The target is the conjugative transposon protein TraN from Flavobacteriaceae.

Target sequence: MRLENIVFDKEELYFVIQIRNNSTLDYDLDFLNLSVETRQKGKRKSLQRLYKEPIFKHHLSSKIVVNETVRLIYVMPKFSLSNDRRVILELNEKDGERNIEMKVSHKYINNPN

Starting minibinder sequence: GLSNASERRIRDVADMIIEDHAEEQLGIDVDEIYNMVAEYYIEDGELYADVTLDLGDIYYEIKLRLDIDDYYDSDDYDDYRYEISIRRLN

Predicted structure:
Amino acid sequence: MRLENIVFDKEELYFVIQIRNNSTLDYDLDFLNLSVETRQKGKRKSLQRLYKEPIFKHHLSSKIVVNETVRLIYVMPKFSLSNDRRVILELNEKDGERNIEMKVSHKYINNPN
Amino acid sequence: GLSNASERRIRDVADMIIEDHAEEQLGIDVDEIYNMVAEYYIEDGELYADVTLDLGDIYYEIKLRLDIDDYYDSDDYDDYRYEISIRRLN
Repeated sequence: MRLENIVFDKEELYFVIQIRNNSTLDYDLDFLNLSVETRQKGKRKSLQRLYKEPIFKHHLSSKIVVNETVRLIYVMPKFSLSNDRRVILELNEKDGERNIEMKVSHKYINNPN
Repeated sequence: GLSNASERRIRDVADMIIEDHAEEQLGIDVDEIYNMVAEYYIEDGELYADVTLDLGDIYYEIKLRLDIDDYYDSDDYDDYRYEISIRRLN
């Protein structure tokens, strides 16, 4: 999973996400979610994640075939992040254990194209 | 198997281990990493995480094995047994 670009237009953020199945088995999608995580430094740190509801998300294909690449667009109202926050993109497999998380720096969110 | 809430907590523990060891070993602030991509899977009472850190020109691989047979329902990773390795990819 790769974040190709974040585009800002008319008070909206467009997350352009590329997913390629490089494995030997087809990938049956359960969900792709976006949340904001606050990270506290220290030994007894806590992680808090807040799901963000999109304005529009691409209708997810139920399957990504072996060696197939899909491109998805996830549209959000404009937001910015403090330095202790980041975006989490979570891709989960239906009836499987191939789950992927991508943590995206506040720098990308606050400096879109 | 684990409930969704328990699996989420275990992934959060894994993330904390990975990020703290990356900061310590690499001397970086994890919040300044451009991209961190983690793949998780559970096998035989262990959580495995395969992680790629993108620092721009430098990429690191992090592999974690976390013992969850005796899940403690704790967010303190000192309560867990684990093995972790970090290596440069390029």

All structures and effects described here are computed predictions, and none has been tested by experiment.

## Variant 1: E19I

Glu19, on the binder's first helix, forms salt bridges with target Arg39, Arg86 and Lys103. The prediction is that E19I weakens binding. The variant has no reliable placement on the target, probably because isoleucine offers no negative charge to this cluster of basic side chains. The starting design remains the running best.

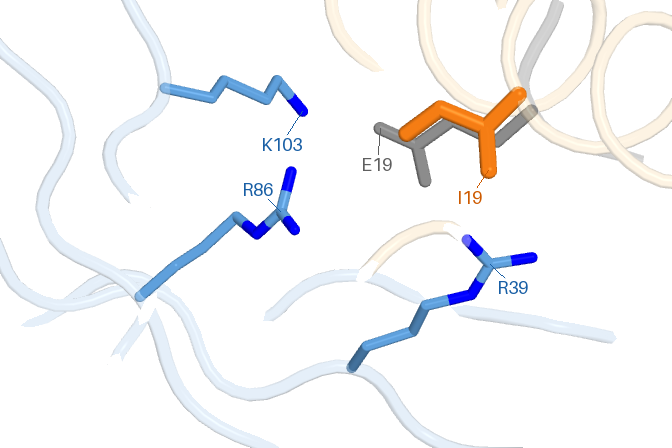
E19I with target Arg39, Arg86 and Lys103, showing the old side chain in gray, the new one in orange and target residues in blue. The close-ups each come from a single predicted structure, whose polar contacts are dashed; the text follows the consensus of the predictions, so the two can differ.

## Variant 2: Y40F

Tyr40, on the binder's first strand, makes a backbone hydrogen bond with target Asn99 and rests against target Glu101. The computed outcome of Y40F is a more stable complex. Phenylalanine keeps both contacts, while binder Val30 now meets target Arg39 and binder Asp12 is no longer near the like charge of target Glu37. The ring seems sufficient here, and the hydroxyl may have been costly to shield from water. Y40F is carried forward.

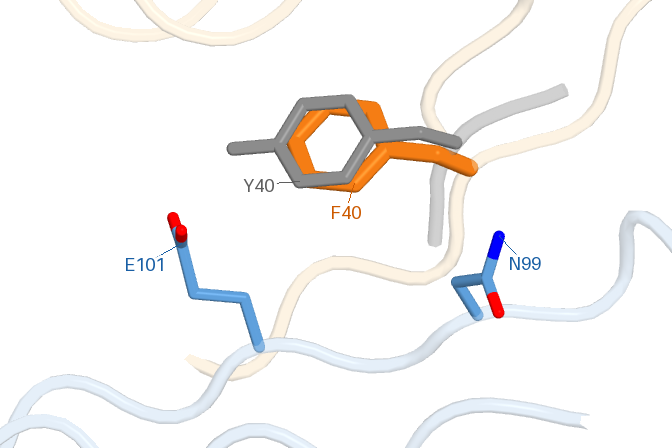
Y40F with target Asn99 and Glu101.

## Variant 3: I42V

Further along that strand, binder Ile42 only grazes target Glu97. Our model suggests that I42V has little effect on recognition of the target. Valine settles against Glu97, and binder Arg8 gains a salt bridge with target Glu101. Either branched side chain appears adequate, and Ile42 stays.

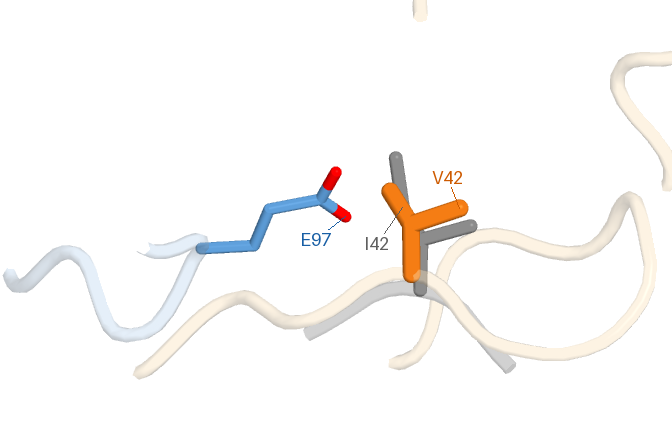
I42V with target Glu97.

## Variant 4: I33V

Ile33 lies in a binder loop, just within reach of target Ser105. For binding, I33V is predicted to be inconsequential. Valine is equally marginal, which may explain why losing a methyl group matters so little. New links from binder Arg8, Glu23 and Asp31 to target Glu101, Arg39 and Ser105, respectively, bring no net gain. The mutation is not kept.

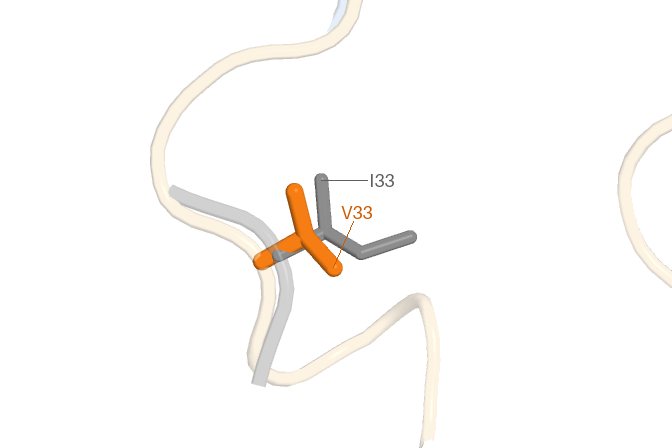
I33V, with no target residue close enough to be drawn.

## Variant 5: D12Y+D15Y+A38K

On the binder's first helix, Asp12 touches target Leu47, and Asp15 forms salt bridges with target Arg49 and Lys103 while lying near target Glu101. Binder Ala38, on the first strand, pairs its backbone with that of Glu101. The modelled interface of D12Y+D15Y+A38K is likely worse than that of the running best.

The binder sits differently, and none of the new residues holds a stable target contact. Losing the Asp15 salt bridges or crowding the interface with larger side chains could be responsible, but these effects cannot be separated. All three mutations are dropped.

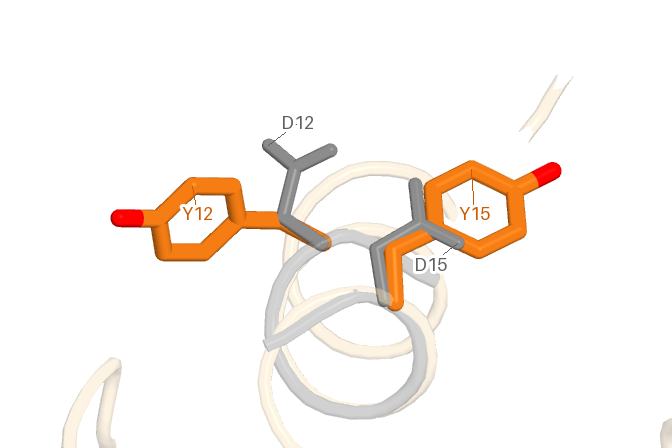
D15Y and D12Y, with the old binder overlaid on the new pose and no target residue near enough to draw.

## Variant 6: D76E

Asp76, in a binder loop, forms a salt bridge with target Arg44. Within the binder, the D76E change does not appreciably alter predicted affinity. Glutamate preserves the bridge and also lies against the arginine, so this pairing seems to tolerate either length of acid. Asp76 stays.

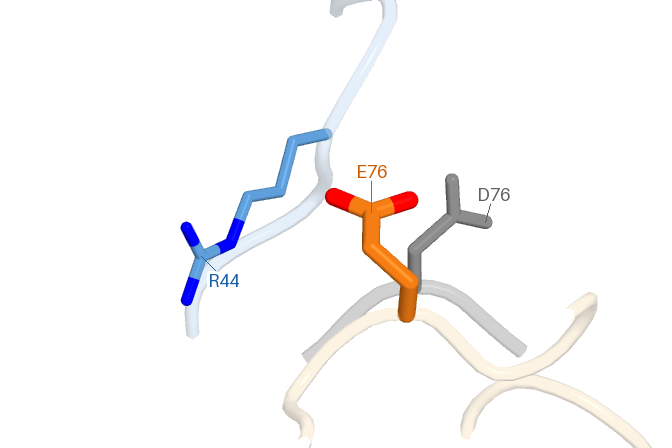
D76E with target Arg44.

## Variant 7: D29V

Another binder loop residue, Asp29, pairs its charge with target Arg39 and Lys41. We expect D29V to weaken binding. Valine finds no lasting partner, and the binder adopts a different pose. The lost salt bridges plausibly help to orient it against this basic patch, and Asp29 is retained.

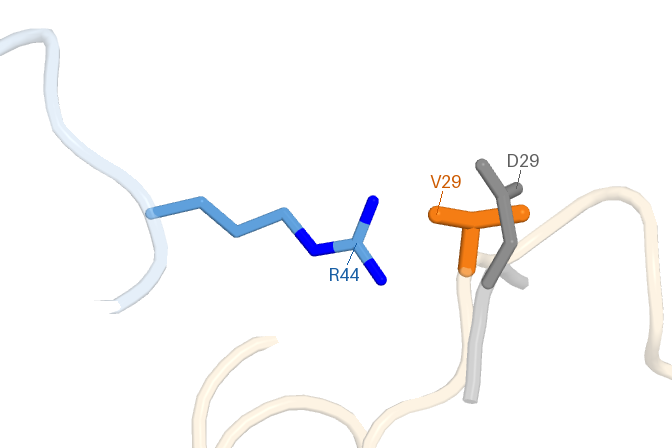
D29V with target Arg44, the old binder overlaid on the new pose.

## Variant 8: R8Q

Arg8, on the binder's first helix, forms a salt bridge with target Glu90 but also approaches the positive charge of target Arg49. The predicted outcome of R8Q is a complex of about the same stability. Glutamine only brushes those two residues, and binder Glu23 gains a salt bridge with target Arg39. Removing an attraction and a repulsion together may roughly cancel. The running best keeps Arg8.

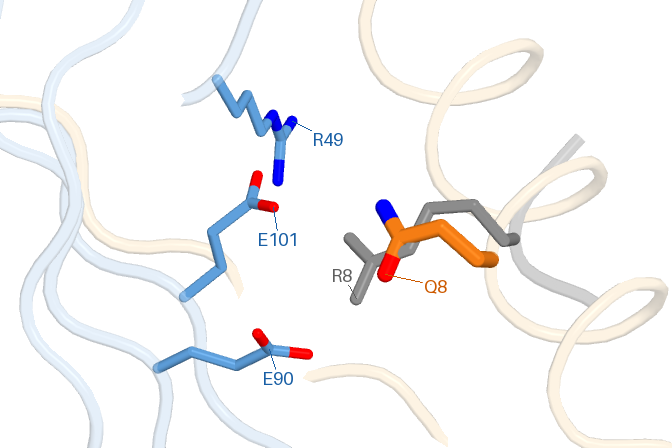
R8Q with target Arg49, Glu90 and Glu101.

## Variant 9: A38I

Binder Ala38 joins the first strand to target Glu101 by hydrogen bonding between backbones. Our model suggests that A38I enhances recognition of the target. The backbone pairing persists. Elsewhere, binder Glu7 gains a hydrogen bond to target Asn99, while binder Asp20 and Ile42 settle against target Lys43 and Glu97, respectively.

Beta-branched residues such as isoleucine favor an extended backbone, so the mutation may steady the strand in the shape needed for pairing. A38I joins Y40F in the running best.

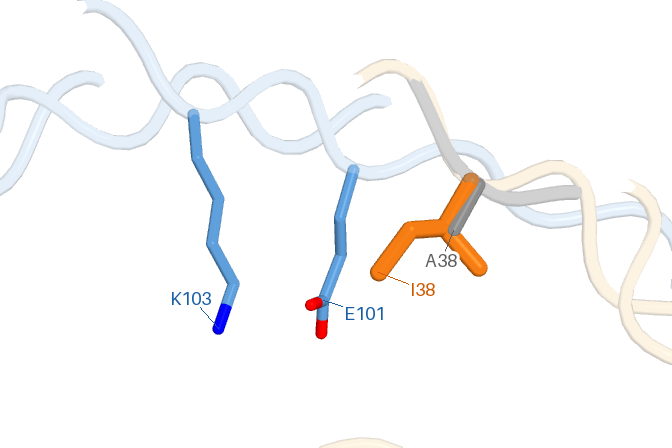
A38I with target Glu101 and Lys103.

## Variant 10: L64V

Leu64, on the binder's third strand, has no persistent contact with the target. For binding, L64V is predicted to be harmful. Valine has no such contact either, yet binder Met16 and Asp76 lose target Arg44, and binder Asp20 loses target Lys43, although binder Glu19 gains a bridge to target Arg39. The effect is presumably indirect, with a smaller side chain altering the binder's own packing. Leu64 stays.

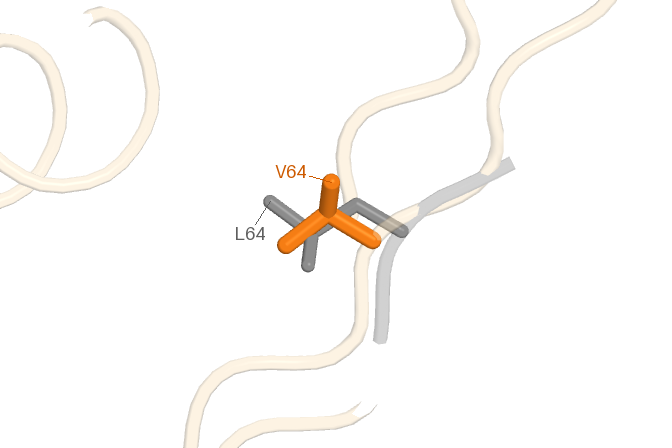
L64V, with no target residue within drawing distance.

## Variant 11: E7S

Glu7, on the binder's first helix, hydrogen bonds to target Asn99. The computed interface with E7S is likely on a par with that of the running best. Serine only skims target Glu97. Binder Glu19 and Asp20 gain salt bridges with target Arg39, while some packing against target Lys43 and Arg44 disappears. These shifts may offset one another, and the running best is unchanged.

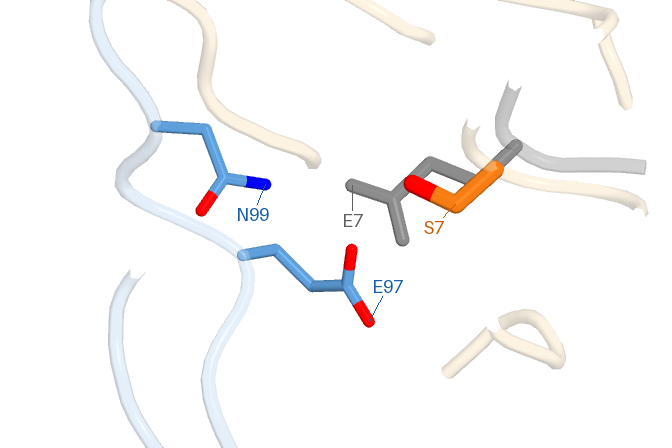
E7S with target Glu97 and Asn99.

## Variant 12: D31S

Binder Asp31 reaches from a loop to form a salt bridge with target Arg39. The D31S change leaves predicted affinity about where it was. Serine makes only glancing contact with target Asn83, Ser105 and His106, and binder Asp20 comes away from target Lys43. This loop's salt bridge at position 31 appears dispensable, but the mutation is not adopted.

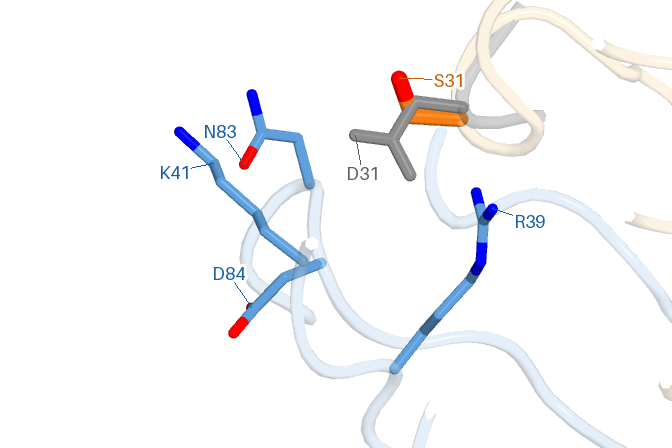
D31S with target Arg39, Lys41, Asn83 and Asp84.

## Variant 13: N35L

Asn35, on the binder's first strand, lies against target Met102. The prediction is that N35L strengthens binding. Leucine contacts both Met102 and target Val104, a nonpolar patch that probably suits a hydrocarbon better than a polar amide. Binder Glu19 also gains a salt bridge with target Arg39, and binder Asp31 gains one with target Arg86 plus a backbone hydrogen bond to target His106. N35L is carried forward.

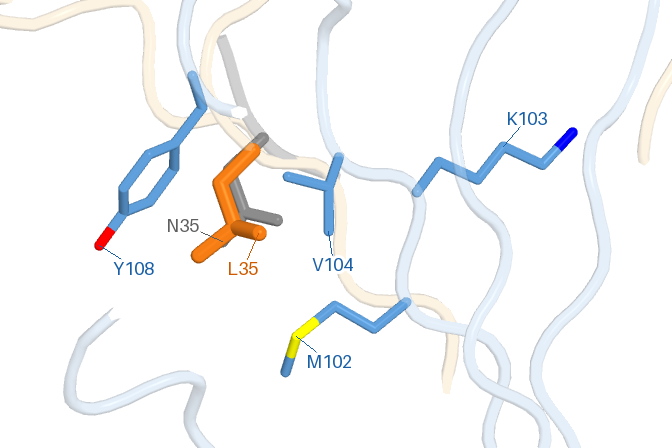
N35L with target Met102, Lys103, Val104 and Tyr108.

## Variant 14: L2Y+E32K+F40W

In the binder's loops, Leu2 has no regular target partner, while Glu32 lies against target Lys107 in a salt bridge. Binder Phe40 pairs its backbone with target Asn99 and touches both Asn99 and Glu101. The computed outcome of L2Y+E32K+F40W is a greatly destabilized complex.

Binder Tyr2 scarcely reaches target Asp30, Lys32 loses hold of Lys107, and Trp40 keeps Asn99 but loses Glu101. Binder Glu7 and Arg8 also lose their bonds to target Asn99 and Glu90. Reversing a charge beside a lysine and enlarging the ring are both plausible causes, though neither is isolated. The set is discarded.

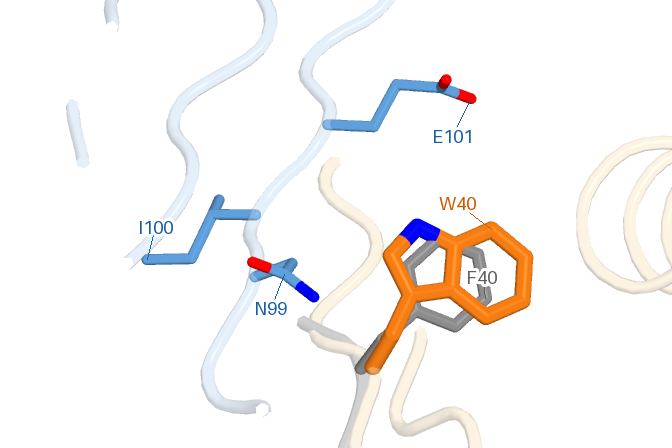
F40W with target Asn99, Ile100 and Glu101.

## Variant 15: R8N+D15N+M36W

On the binder's helix, Arg8 bridges to target Glu90, and Asp15 to target Arg49 and Lys103, each with like charge also nearby. Met36, on the binder's first strand, both pairs with the Lys103 backbone and rests against that residue. Our model suggests that R8N+D15N+M36W severely hinders recognition of the target.

Binder Asn8 makes no sustained contact, Asn15 offers hydrogen bonds to target Glu101 and Lys103 in place of salt bridges, and Trp36 keeps the methionine's contacts. Binder Asp20 and Asp31 lose contacts too. Since R8Q removes the charge at position 8 with little effect, neutralizing Asp15 is a reasonable suspect, but either of the other mutations could contribute. None is kept.

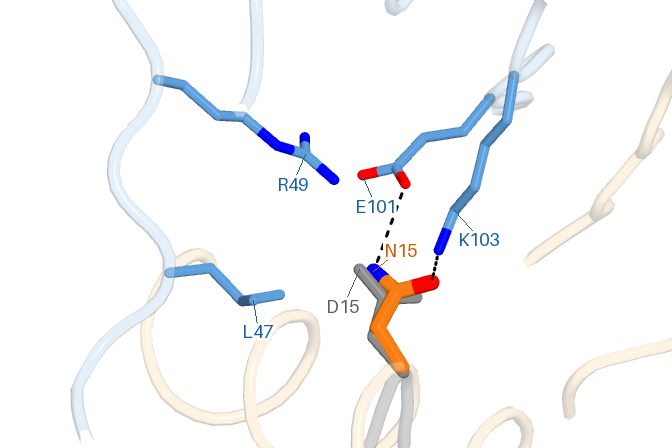
D15N with target Leu47, Arg49, Glu101 and Lys103.

## Variant 16: M36Q

Here binder Met36, with its backbone pairing and packing at target Lys103, is replaced alone. For binding, M36Q is expected to make little difference. Glutamine preserves both interactions and adds a hydrogen bond to target Arg86, while binder Tyr34 gains a backbone hydrogen bond to target Ser105. New polar bonds may only repay the cost of displacing water. Met36 stays.

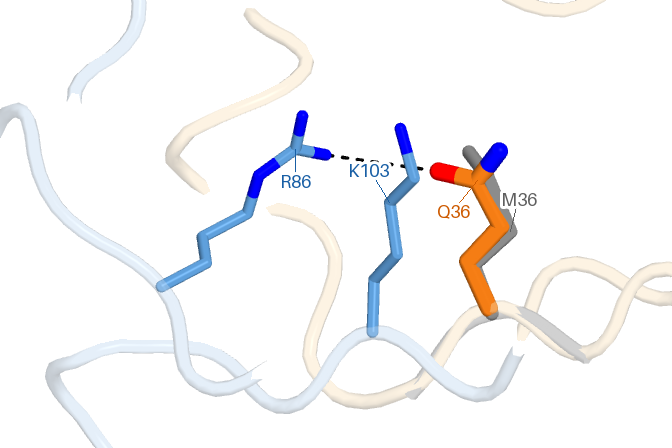
M36Q with target Arg86 and Lys103.

## Variant 17: E7S+D20E+Y34L

On the binder's helix, Glu7 hydrogen bonds to target Asn99, and Asp20 touches target Lys43 and bonds to the backbone of target Arg44. On the first strand, binder Tyr34 pairs its backbone with target Ser105 and leans on target Tyr108. The modelled interface of E7S+D20E+Y34L is likely better than that of the running best.

Binder Ser7 now hydrogen bonds to target Glu97, while Glu20 and Leu34 keep their predecessors' contacts. Binder Asp31 loses its bonds to target Arg86 and His106, and binder Glu32 its bridge to target Lys107. These contacts do not explain the gain. E7S alone is neutral in an earlier background and the others are not isolated, so the credit belongs to the set, which is carried forward.

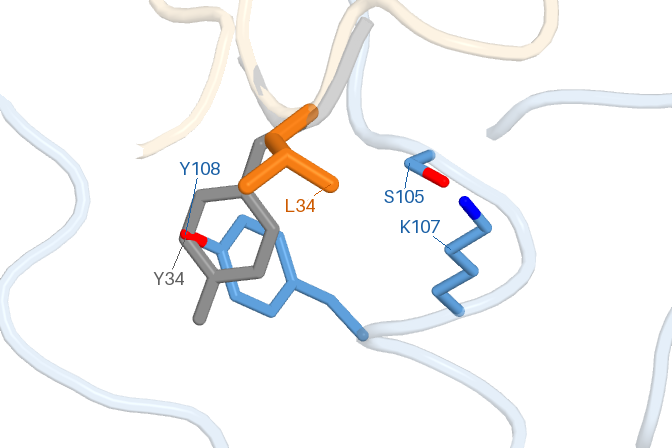
Y34L with target Ser105, Lys107 and Tyr108.

## What the predictions favor

The best design overall carries E7S+D20E+Y34L+N35L+A38I+Y40F. It is predicted to bind far better than the starting design, and its interface is modelled with confidence.

Final sequence: GLSNASSRRIRDVADMIIEEHAEEQLGIDVDEILLMVIEFYIEDGELYADVTLDLGDIYYEIKLRLDIDDYYDSDDYDDYRYEISIRRLN

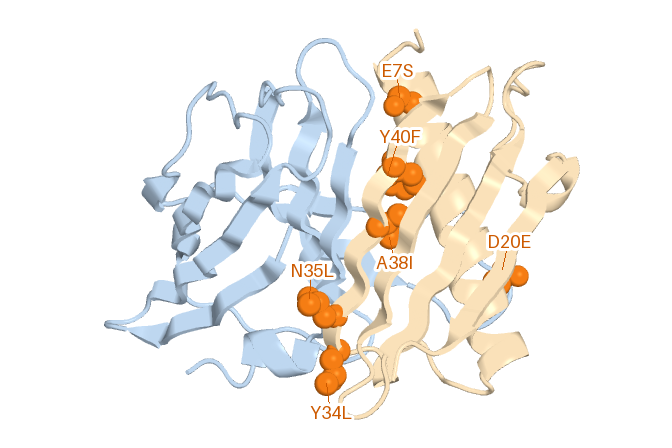
The final complex, with the target in pale blue, the binder in pale orange and side chains that differ from the start as orange spheres.

The predictions favor a binder strand whose positions 34, 36, 38 and 40 pair, backbone to backbone, with target Ser105, Lys103, Glu101 and Asn99. Nonpolar side chains serve this strand well: leucine at 35 to cover target Met102 and Val104, beta-branched isoleucine at 38, and phenylalanine at 40. Each helps as a single mutation. Leucine also fits at 34, and position 36 accepts methionine or glutamine.

They also favor acidic binder residues facing the target's basic surface. Binder Glu19 engages target Arg39, Arg86 and Lys103, binder Asp15 engages target Arg49 and Lys103, and an acid at binder position 20 meets target Lys43 and Arg44. Binder positions 7, 8, 31, 33, 42 and 76 tolerate the single substitutions tried.

The changes to avoid are replacing binder Glu19 or Asp29 with a hydrophobic residue and shortening binder Leu64 to valine. The predictions also argue against combinations that add bulky aromatic rings while removing the charge of binder Asp15 or reversing that of binder Glu32, although the share of each mutation remains unresolved.